Fitting a minibinder to bacterial FabG

A protein surface that mixes hydrophobic side chains with charged ones poses an awkward problem: a binder has to cover the greasy parts without burying charges that have no partner. This site on FabG, the bacterial 3-oxoacyl-[acyl-carrier-protein] reductase, spreads such a mixture across helices and loops.

Target sequence: MELGIKGKRAVVTGAGQGIGRETALVLAQEGAVVCVSDINDSRGKETVEEICGRGGTGIYIHADVGVPEEIKHLFRTAAERLGSVDILINNAAISPKVPFEDIPLEQLEQVLRVNLMGAFLCAQEAAAQMKEKRWGRIISLASMAGRFGANKSGAHYAATKAGIVGMTLSLAKTLGPYNITVNCVSPGRINTELTRVLPQKVQNEICSQIPLGRIGEPSEVASVIAFLASEQASYVSGSCVDVLGGYIA

Starting minibinder, 66 residues: MYTEEEFDAIFREQHDRLFDVMIEDGVATEEDYDEVFDALYDFVYDKAMNDPDFDLENIPSYYGPY

This is the structural model for those sequences.
């Protein structure tokens, strides 16, 4: 299947690691010109180096999506260097682990700013550019936490990820007249660098709770995102795609 | 840059919160505490020493996104 995104310009937030990094790599491999955005400069630049080392095209732009002026700078600079944005991947997020009773107001505000306000403001910037050319893809990362709730230490994270689903549904309606599709993806348990250093006994127990018998890979989520970004997904809008390995909590 | 005392205090708090999540999720028991602590300490220490942008106050979850 041809994805039809060669030459499309993509912005991926939080692209220095994990799902964001793998998504940037996949989009670039399919011929998109990728803006890698992150707050971690060294990891963001490493992602661009890997894109370029594989024969793709990418640039790095620093942005804290919790800061509205940095979002404006991100999209202005991306448009100047790459041309107007075709694909937005709202991947940047934070998930501090604090029991519900102990979550400080300042931390709640920060989680809301990064995970929800940031995604919303990025969508506003991208949509303005997409409307002019009447083509666009907005894909936001939700989470199984937003769908089924989080453990005792993730209430604020879960709230923002449920908010992403609501935002997706509304924007699909609003932006559809401009030929812009808007979707989200809800991953479940996906490997991180930290997962891989855990004792084997703990890793085995994590796997045993998942019907597919294994933890998902960031690349497996990235493949779903790449399909939603493709020309072939032109009628998919207003959807939240679960990538759970069957782990329906 | 963290002093050893600063690092150890912050790490222990972050680890213990994450370990409580592992217990709640049923993927670890109290018997696993020391082995998990040691593995995470080595990993996080290496990250803190080699990544100038690493945020010790926000270490990644043992799986993500959650």
């Amino acid at each position: 299947m041809e994805l039809g995104i060669k030459g499309k310009r993509a912005v991926v937030t939080g692209a220095g690691q994990g799902i964001g990094r793998e998504t940037a790599l996949v989009l670039a491999q399919e011929g998109a010109v990728v803006c890698v955005s992150d707050i971690n400069d060294s990891r963001g630049k490493e992602t661009v180096e890997e894109i370029c080392g594989r024969g793709g095209t990418g640039i790095y732009i620093h942005a804290d999506v919790g800061v509205p002026e940095e979002i404006k700078h991100l999209f202005r600079t991306a448009a100047e260097r790459l041309g107007s944005v075709d694909i937005l991947i709202n991947n940047a997020a934070i998930s501090p682990k604090v029991p519900f009773e102990d979550i400080p107001l300042e931390q709640l505000e920060q989680v809301l700013r990064v995970n929800l306000m940031g995604a919303f403001l990025c969508a506003q910037e991208a949509a303005a550019q997409m409307k002019e050319k009447r083509w666009g893809r907005i894909i936001s990362l939700a989470s199984m936490a937003g769908r089924f709730g989080a453990n005792k230490s993730g209430a604020h994270y879960a709230a923002t990820k449920a908010g992403i689903v609501g935002m997706t549904l509304s924007l699909a309606k609003t932006l559809g007249p401009y030929n812009i599709t808007v979707n989200c993806v809800s991953p479940g348990r996906i490997n991180t660098e930290l997962t891989r250093v855990l004792p084997q006994k703990v890793q085995n127990e994590i796997c045993s709770q998942i019907p597919l018998g294994r933890i998902g890979e960031p690349s497996e989520v990235a493949s779903v995102i790449a399909f939603l970004a493709s020309e072939q997904a032109s009628y998919v809008s207003g959807s939240c795609v679960d990538v759970l390995g069957g782990y329906i909590a | 840059m963290y002093t050893e005392e600063e690092f150890d205090a912050i790490f222990r708090e972050q680890h213990d919160r994450l370990f409580d999540v592992m217990i709640e999720d049923g993927v670890a028991t109290e018997e696993d505490y020391d082995e998990v602590f040691d593995a995470l300490y080595d990993f996080v220490y290496d990250k803190a020493m080699n990544d100038p942008d690493f945020d010790l106050e926000n270490i990644p979850s043992y799986y993500g996104p959650y």

Each step added mutations to the best design so far, called the reference. All structures were computer models, and all outcomes were predicted from them rather than measured.

The first step was A28M/E35F. Binder A28 had grazed target V202, while E35 rested against target P199. The variant was far inferior by the score and could not be placed confidently on FabG, leaving no contacts to explain the result.

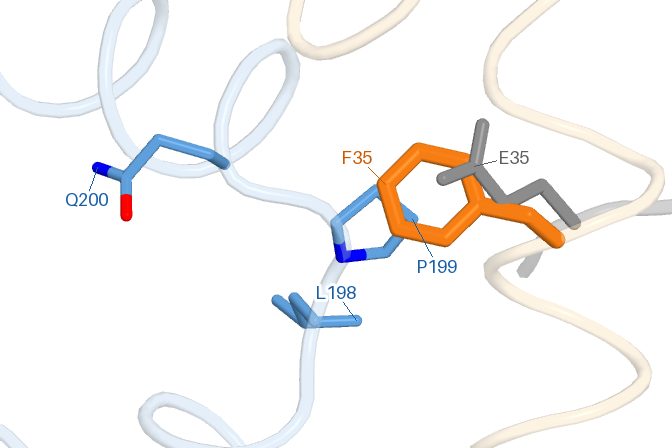
E35F overlaid on the earlier pose, with the old side chain gray, the new one orange, and target L198, P199 and Q200 blue. Each close-up shows one of several predicted models, with close polar atoms joined by dashes; some don't hold up in repeat predictions, and the text doesn't count them.

Next came G26E/F43L. The glycine backbone had hydrogen-bonded to target Q209, and the phenylalanine had covered target E193, L194 and V197. The score was essentially unchanged, so the starting design remained the reference. E26 lost the hydrogen bond, while L43 still reached L194 and V197, suggesting that a smaller hydrophobic residue could serve there.

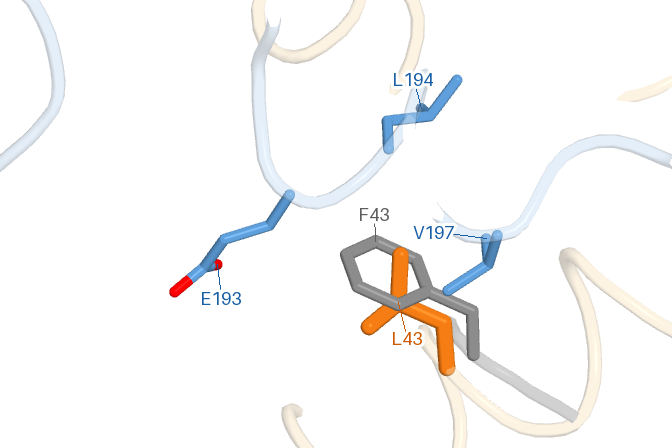
F43L beside target E193, L194 and V197.

F43Y/P60A changed the same phenylalanine, along with a loop proline that lay against target L194. This pair was superior by the score and became the reference. Y43 kept the ring's contacts and added a hydrogen bond to E193, while A60 met target K97. Either the new hydroxyl or a less constrained loop could have helped.

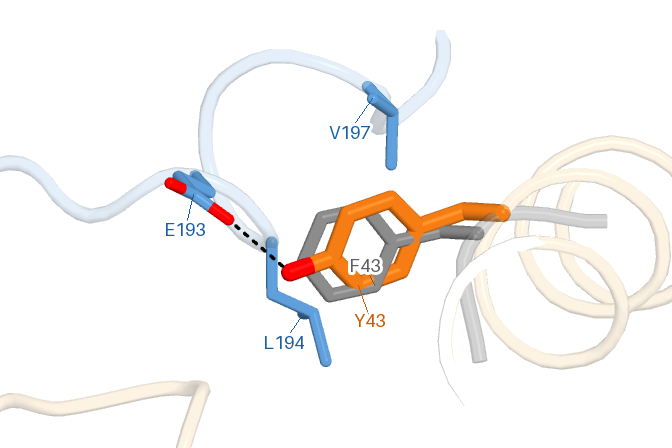
F43Y with target E193, L194 and V197.

A28M/A39Y enlarged two alanines, the first just reaching target V202 and the second target V197 and P199. By the score, the result was far inferior. M28 settled against V202 and Y39 against target L198 and P199, but binder D32 lost its packing against target K201. The extra bulk may have disturbed a close fit.

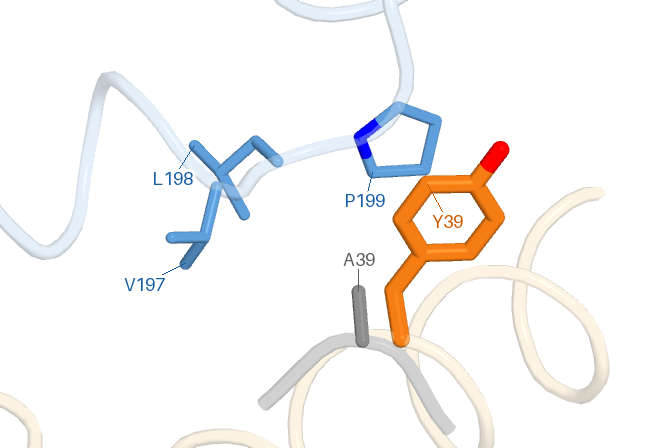
A39Y near target V197, L198 and P199.

In N58I/Y62S, the asparagine had touched target P96, and the tyrosine had contacted target L194 while its backbone bonded to target T192. The variant scored level with the reference and was not kept. I58 only brushed target I94, but S62 preserved both interactions, so the ring at 62 appeared dispensable.

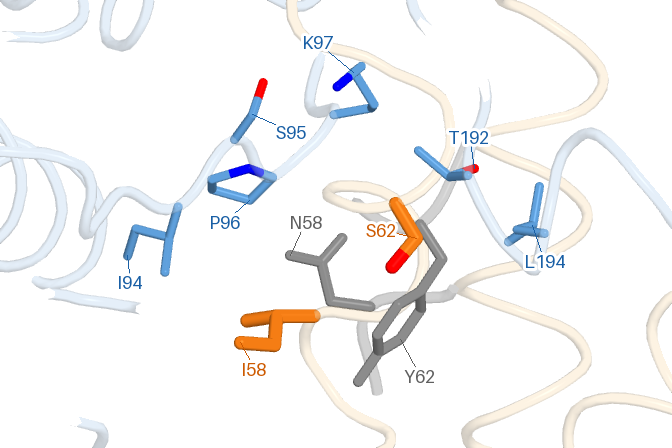
Y62S and N58I among target I94, S95, P96, K97, T192 and L194.

R17E/Y43F reversed a charge at the fringe of target K97 and V98 and removed the hydroxyl that bonded to target E193. The score hardly moved, and the reference stayed. E17 had no lasting contact, while F43 retained the ring's packing. This hinted that the hydroxyl mattered little and that P60A may have contributed to the earlier gain.

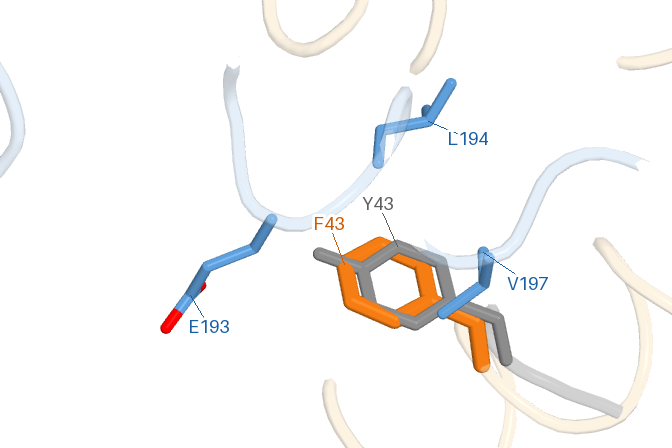
Y43F against target E193, L194 and V197.

E24K/A39W/Y43T replaced a glutamate lying on target K152, the alanine near target V197 and P199, and the tyrosine over target E193, L194 and V197. It proved far inferior by the score, and no reliable pose emerged. Charge repulsion, crowding and lost hydrophobic cover were all plausible causes, but could not be told apart.

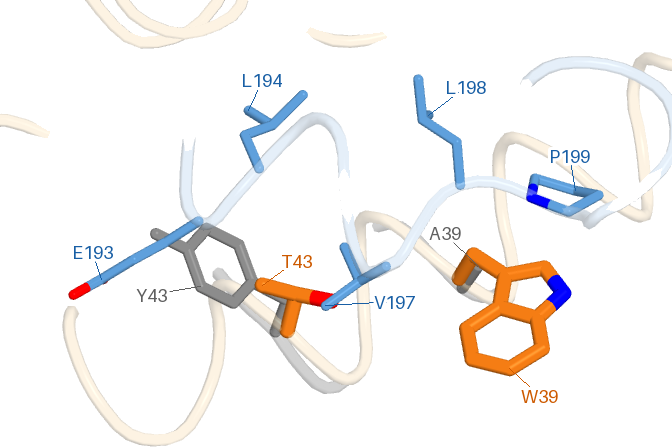
Y43T and A39W overlaid on the earlier pose, with target E193, L194, V197, L198 and P199.

The next step was E4R/M22L/G64M. E4 had no stable partner, M22 touched target L198, and G64 skimmed target R189. Superior by the score, this variant became the reference. R4 remained unengaged and L22 kept the L198 contact, while M64 nestled among target R189, T195, I206 and I215. Filling that partly hydrophobic space with a flexible side chain was the likeliest benefit, although G64M was not tested alone.

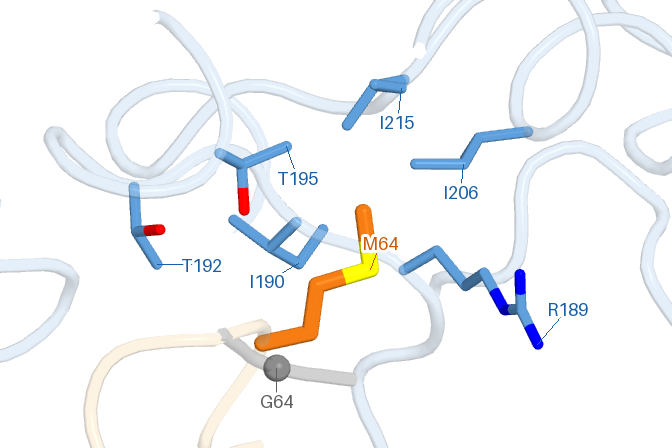
G64M among target R189, I190, T192, T195, I206 and I215.

E24Q/D32G/L40F altered the glutamate against target K152, an aspartate salt-bridged to target K201, and a leucine touching target L194 and L198. The combination was inferior by the score. Q24 kept its contact and F40 added target V197, but G32 no longer engaged FabG. Losing the salt bridge, or loosening the helix with glycine, may have outweighed any added packing.

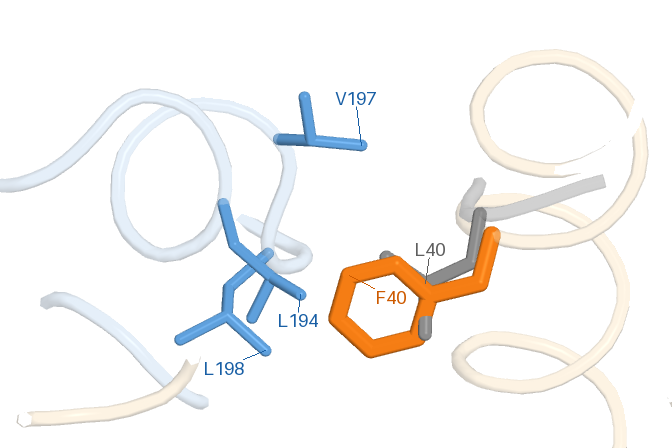
L40F beside target L194, V197 and L198.

A28Y/P65S changed the alanine bordering target V202 and a proline that contacted target T192 and bonded through its backbone to target Y157. The score rated it far inferior. Y28 pressed against V202, while S65 lost both interactions and only skirted target G188, R189 and I190. A floppier tail, bulk at 28, or both could have been responsible.

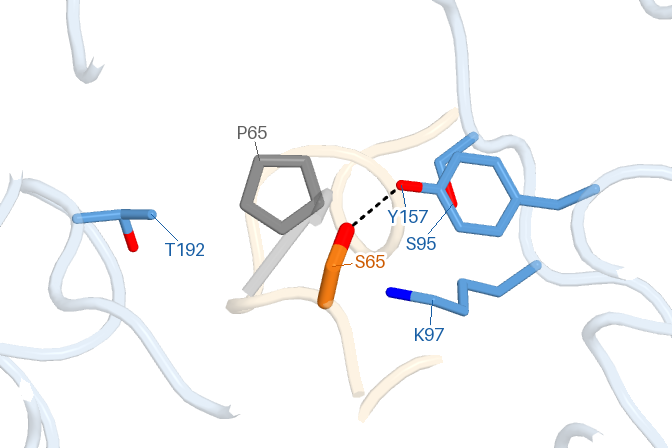
P65S with target S95, K97, Y157 and T192.

A28V/A60Y revisited the alanine beside target V202, together with the one that touched and backbone-bonded to target K97. This design was inferior by the score. V28 made fuller contact with V202 and Y60 spanned target P96 and K97, yet binder D32 again lost its packing against target K201. Enlarging position 28 may have displaced that neighbor.

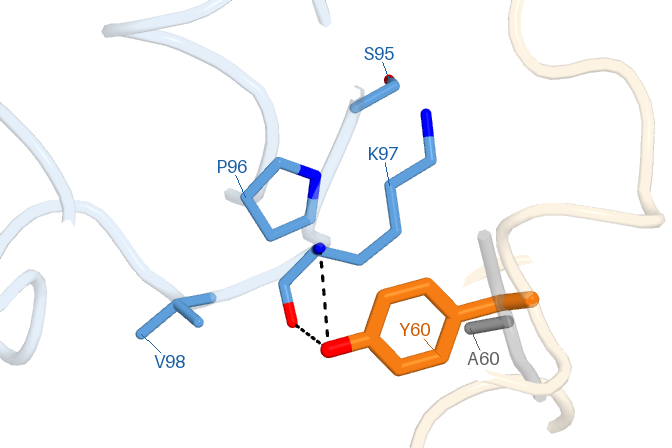
A60Y alongside target S95, P96, K97 and V98.

D25W/E35V removed two acids. D25 had formed a salt bridge with target R189 and hydrogen bonds with target N151 and Q209, while E35 lay on target P199. By the score, the pair was inferior. V35 kept its contact, and W25 leaned on R189 and retained the backbone bond to Q209. The ring probably could not compensate for the lost salt bridge and N151 bond.

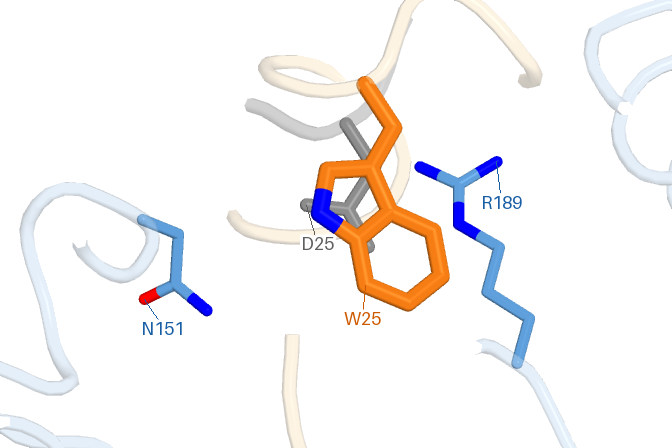
D25W next to target N151 and R189.

E24K/V27G/D51Q involved the glutamate on target K152, a valine seated among target V202, E205 and I206, and an aspartate paired with target R43. It came out inferior by the score. K24 and G27 made only glancing contacts, and Q51 replaced the salt bridge with a hydrogen bond. Repulsion between lysines and the vacated valine space were both reasonable explanations.

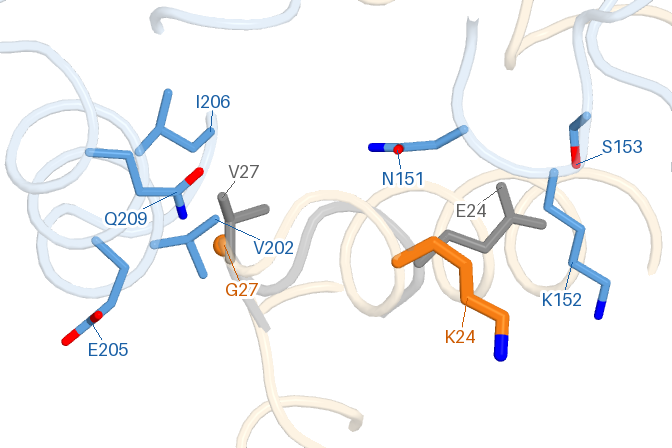
V27G and E24K with target N151, K152, S153, V202, E205, I206 and Q209.

E24Q/Y66F neutralized that same glutamate and changed the terminal tyrosine, which had contacted target I19 and I190 and hydrogen-bonded to the I19 backbone and target S143. The score was comparable, and the reference stood. Q24 still touched K152. F66 lost the I19 bond but added target P187 and a backbone bond to target Y157, perhaps an even exchange.

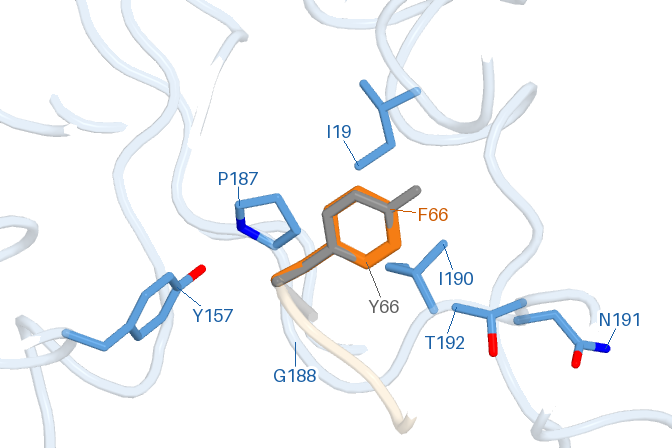
Y66F among target I19, Y157, P187, G188, I190, N191 and T192.

In Q14A/D53Y, the glutamine had lacked a regular target partner and the aspartate had rested on target N40. The variant was superior by the score and took over as the reference. A14 stayed out of contact, while Y53 covered target I39 as well as N40, although binder D51 lost its salt bridge to target R43. Broader nonpolar contact may have helped, as may alanine's preference for helices.

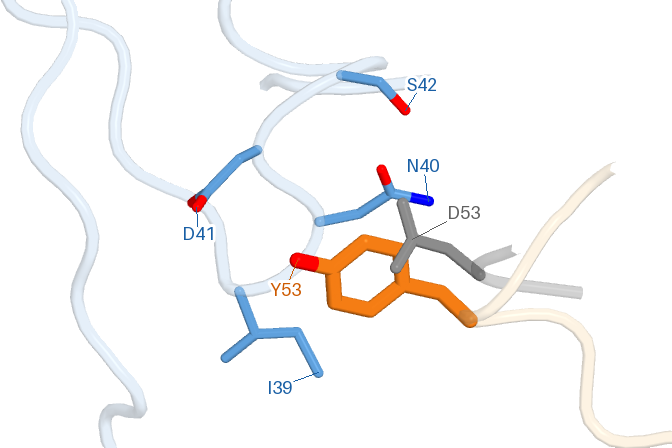
D53Y beside target I39, N40, D41 and S42.

Y43W/M64V enlarged the ring over target E193, L194 and V197 and shortened the side chain among target R189, T195, I206 and I215. The outcome was inferior by the score. W43 kept the packing without the E193 hydrogen bond, and V64 made only faint contacts. Valine was probably too short to replace methionine, though tryptophan may have shared the cost.

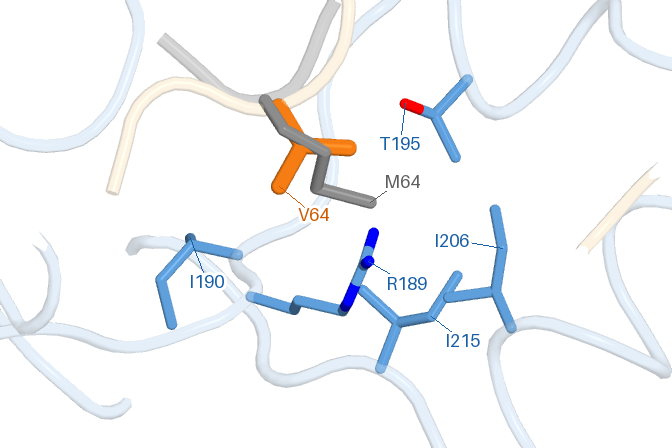
M64V with target R189, I190, T195, I206 and I215.

The best design overall carried E4R/Q14A/M22L/F43Y/D53Y/P60A/G64M. It was far superior to the start by the score, and its interface was predicted with confidence.

Final sequence: MYTREEFDAIFREAHDRLFDVLIEDGVATEEDYDEVFDALYDYVYDKAMNDPYFDLENIASYYMPY

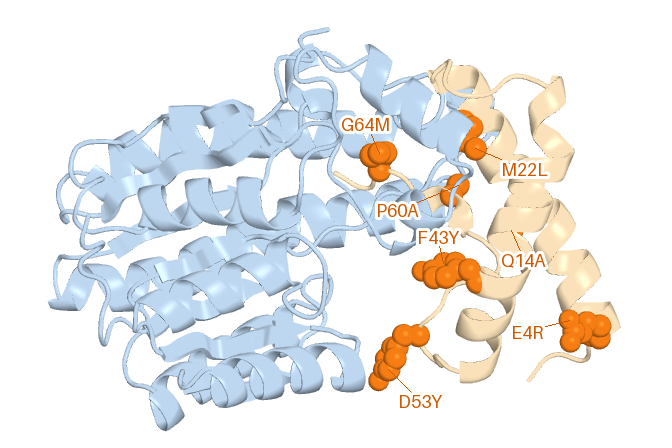
The final complex, with FabG pale blue, the binder pale orange, and side chains that differ from the start as orange spheres.

The predictions favored a hydrophobic center, with binder L18, L22, L40 and Y43 covering target L194, V197 and L198, and binder V27 meeting target V202 and I206. Phenylalanine or leucine also appeared acceptable at 43. In the loops, the preferred design had an aromatic residue at 53, alanine at 60, a long, flexible hydrophobic side chain at 64, proline at 65 and a ring at 66, with the tail's backbone supplying hydrogen bonds. Acids at binder 25 and 32 paired with target R189 and K201.

The predictions disfavored variants that enlarged binder A28 or A39, put lysine at 24, removed the acid at 25 or 32, or cut back V27, M64 or P65. Because those mutations all arrived with others, each warning remains an inference. The most consistent concerned position 28, where every variant with a larger residue was inferior, even when it touched more of the target there.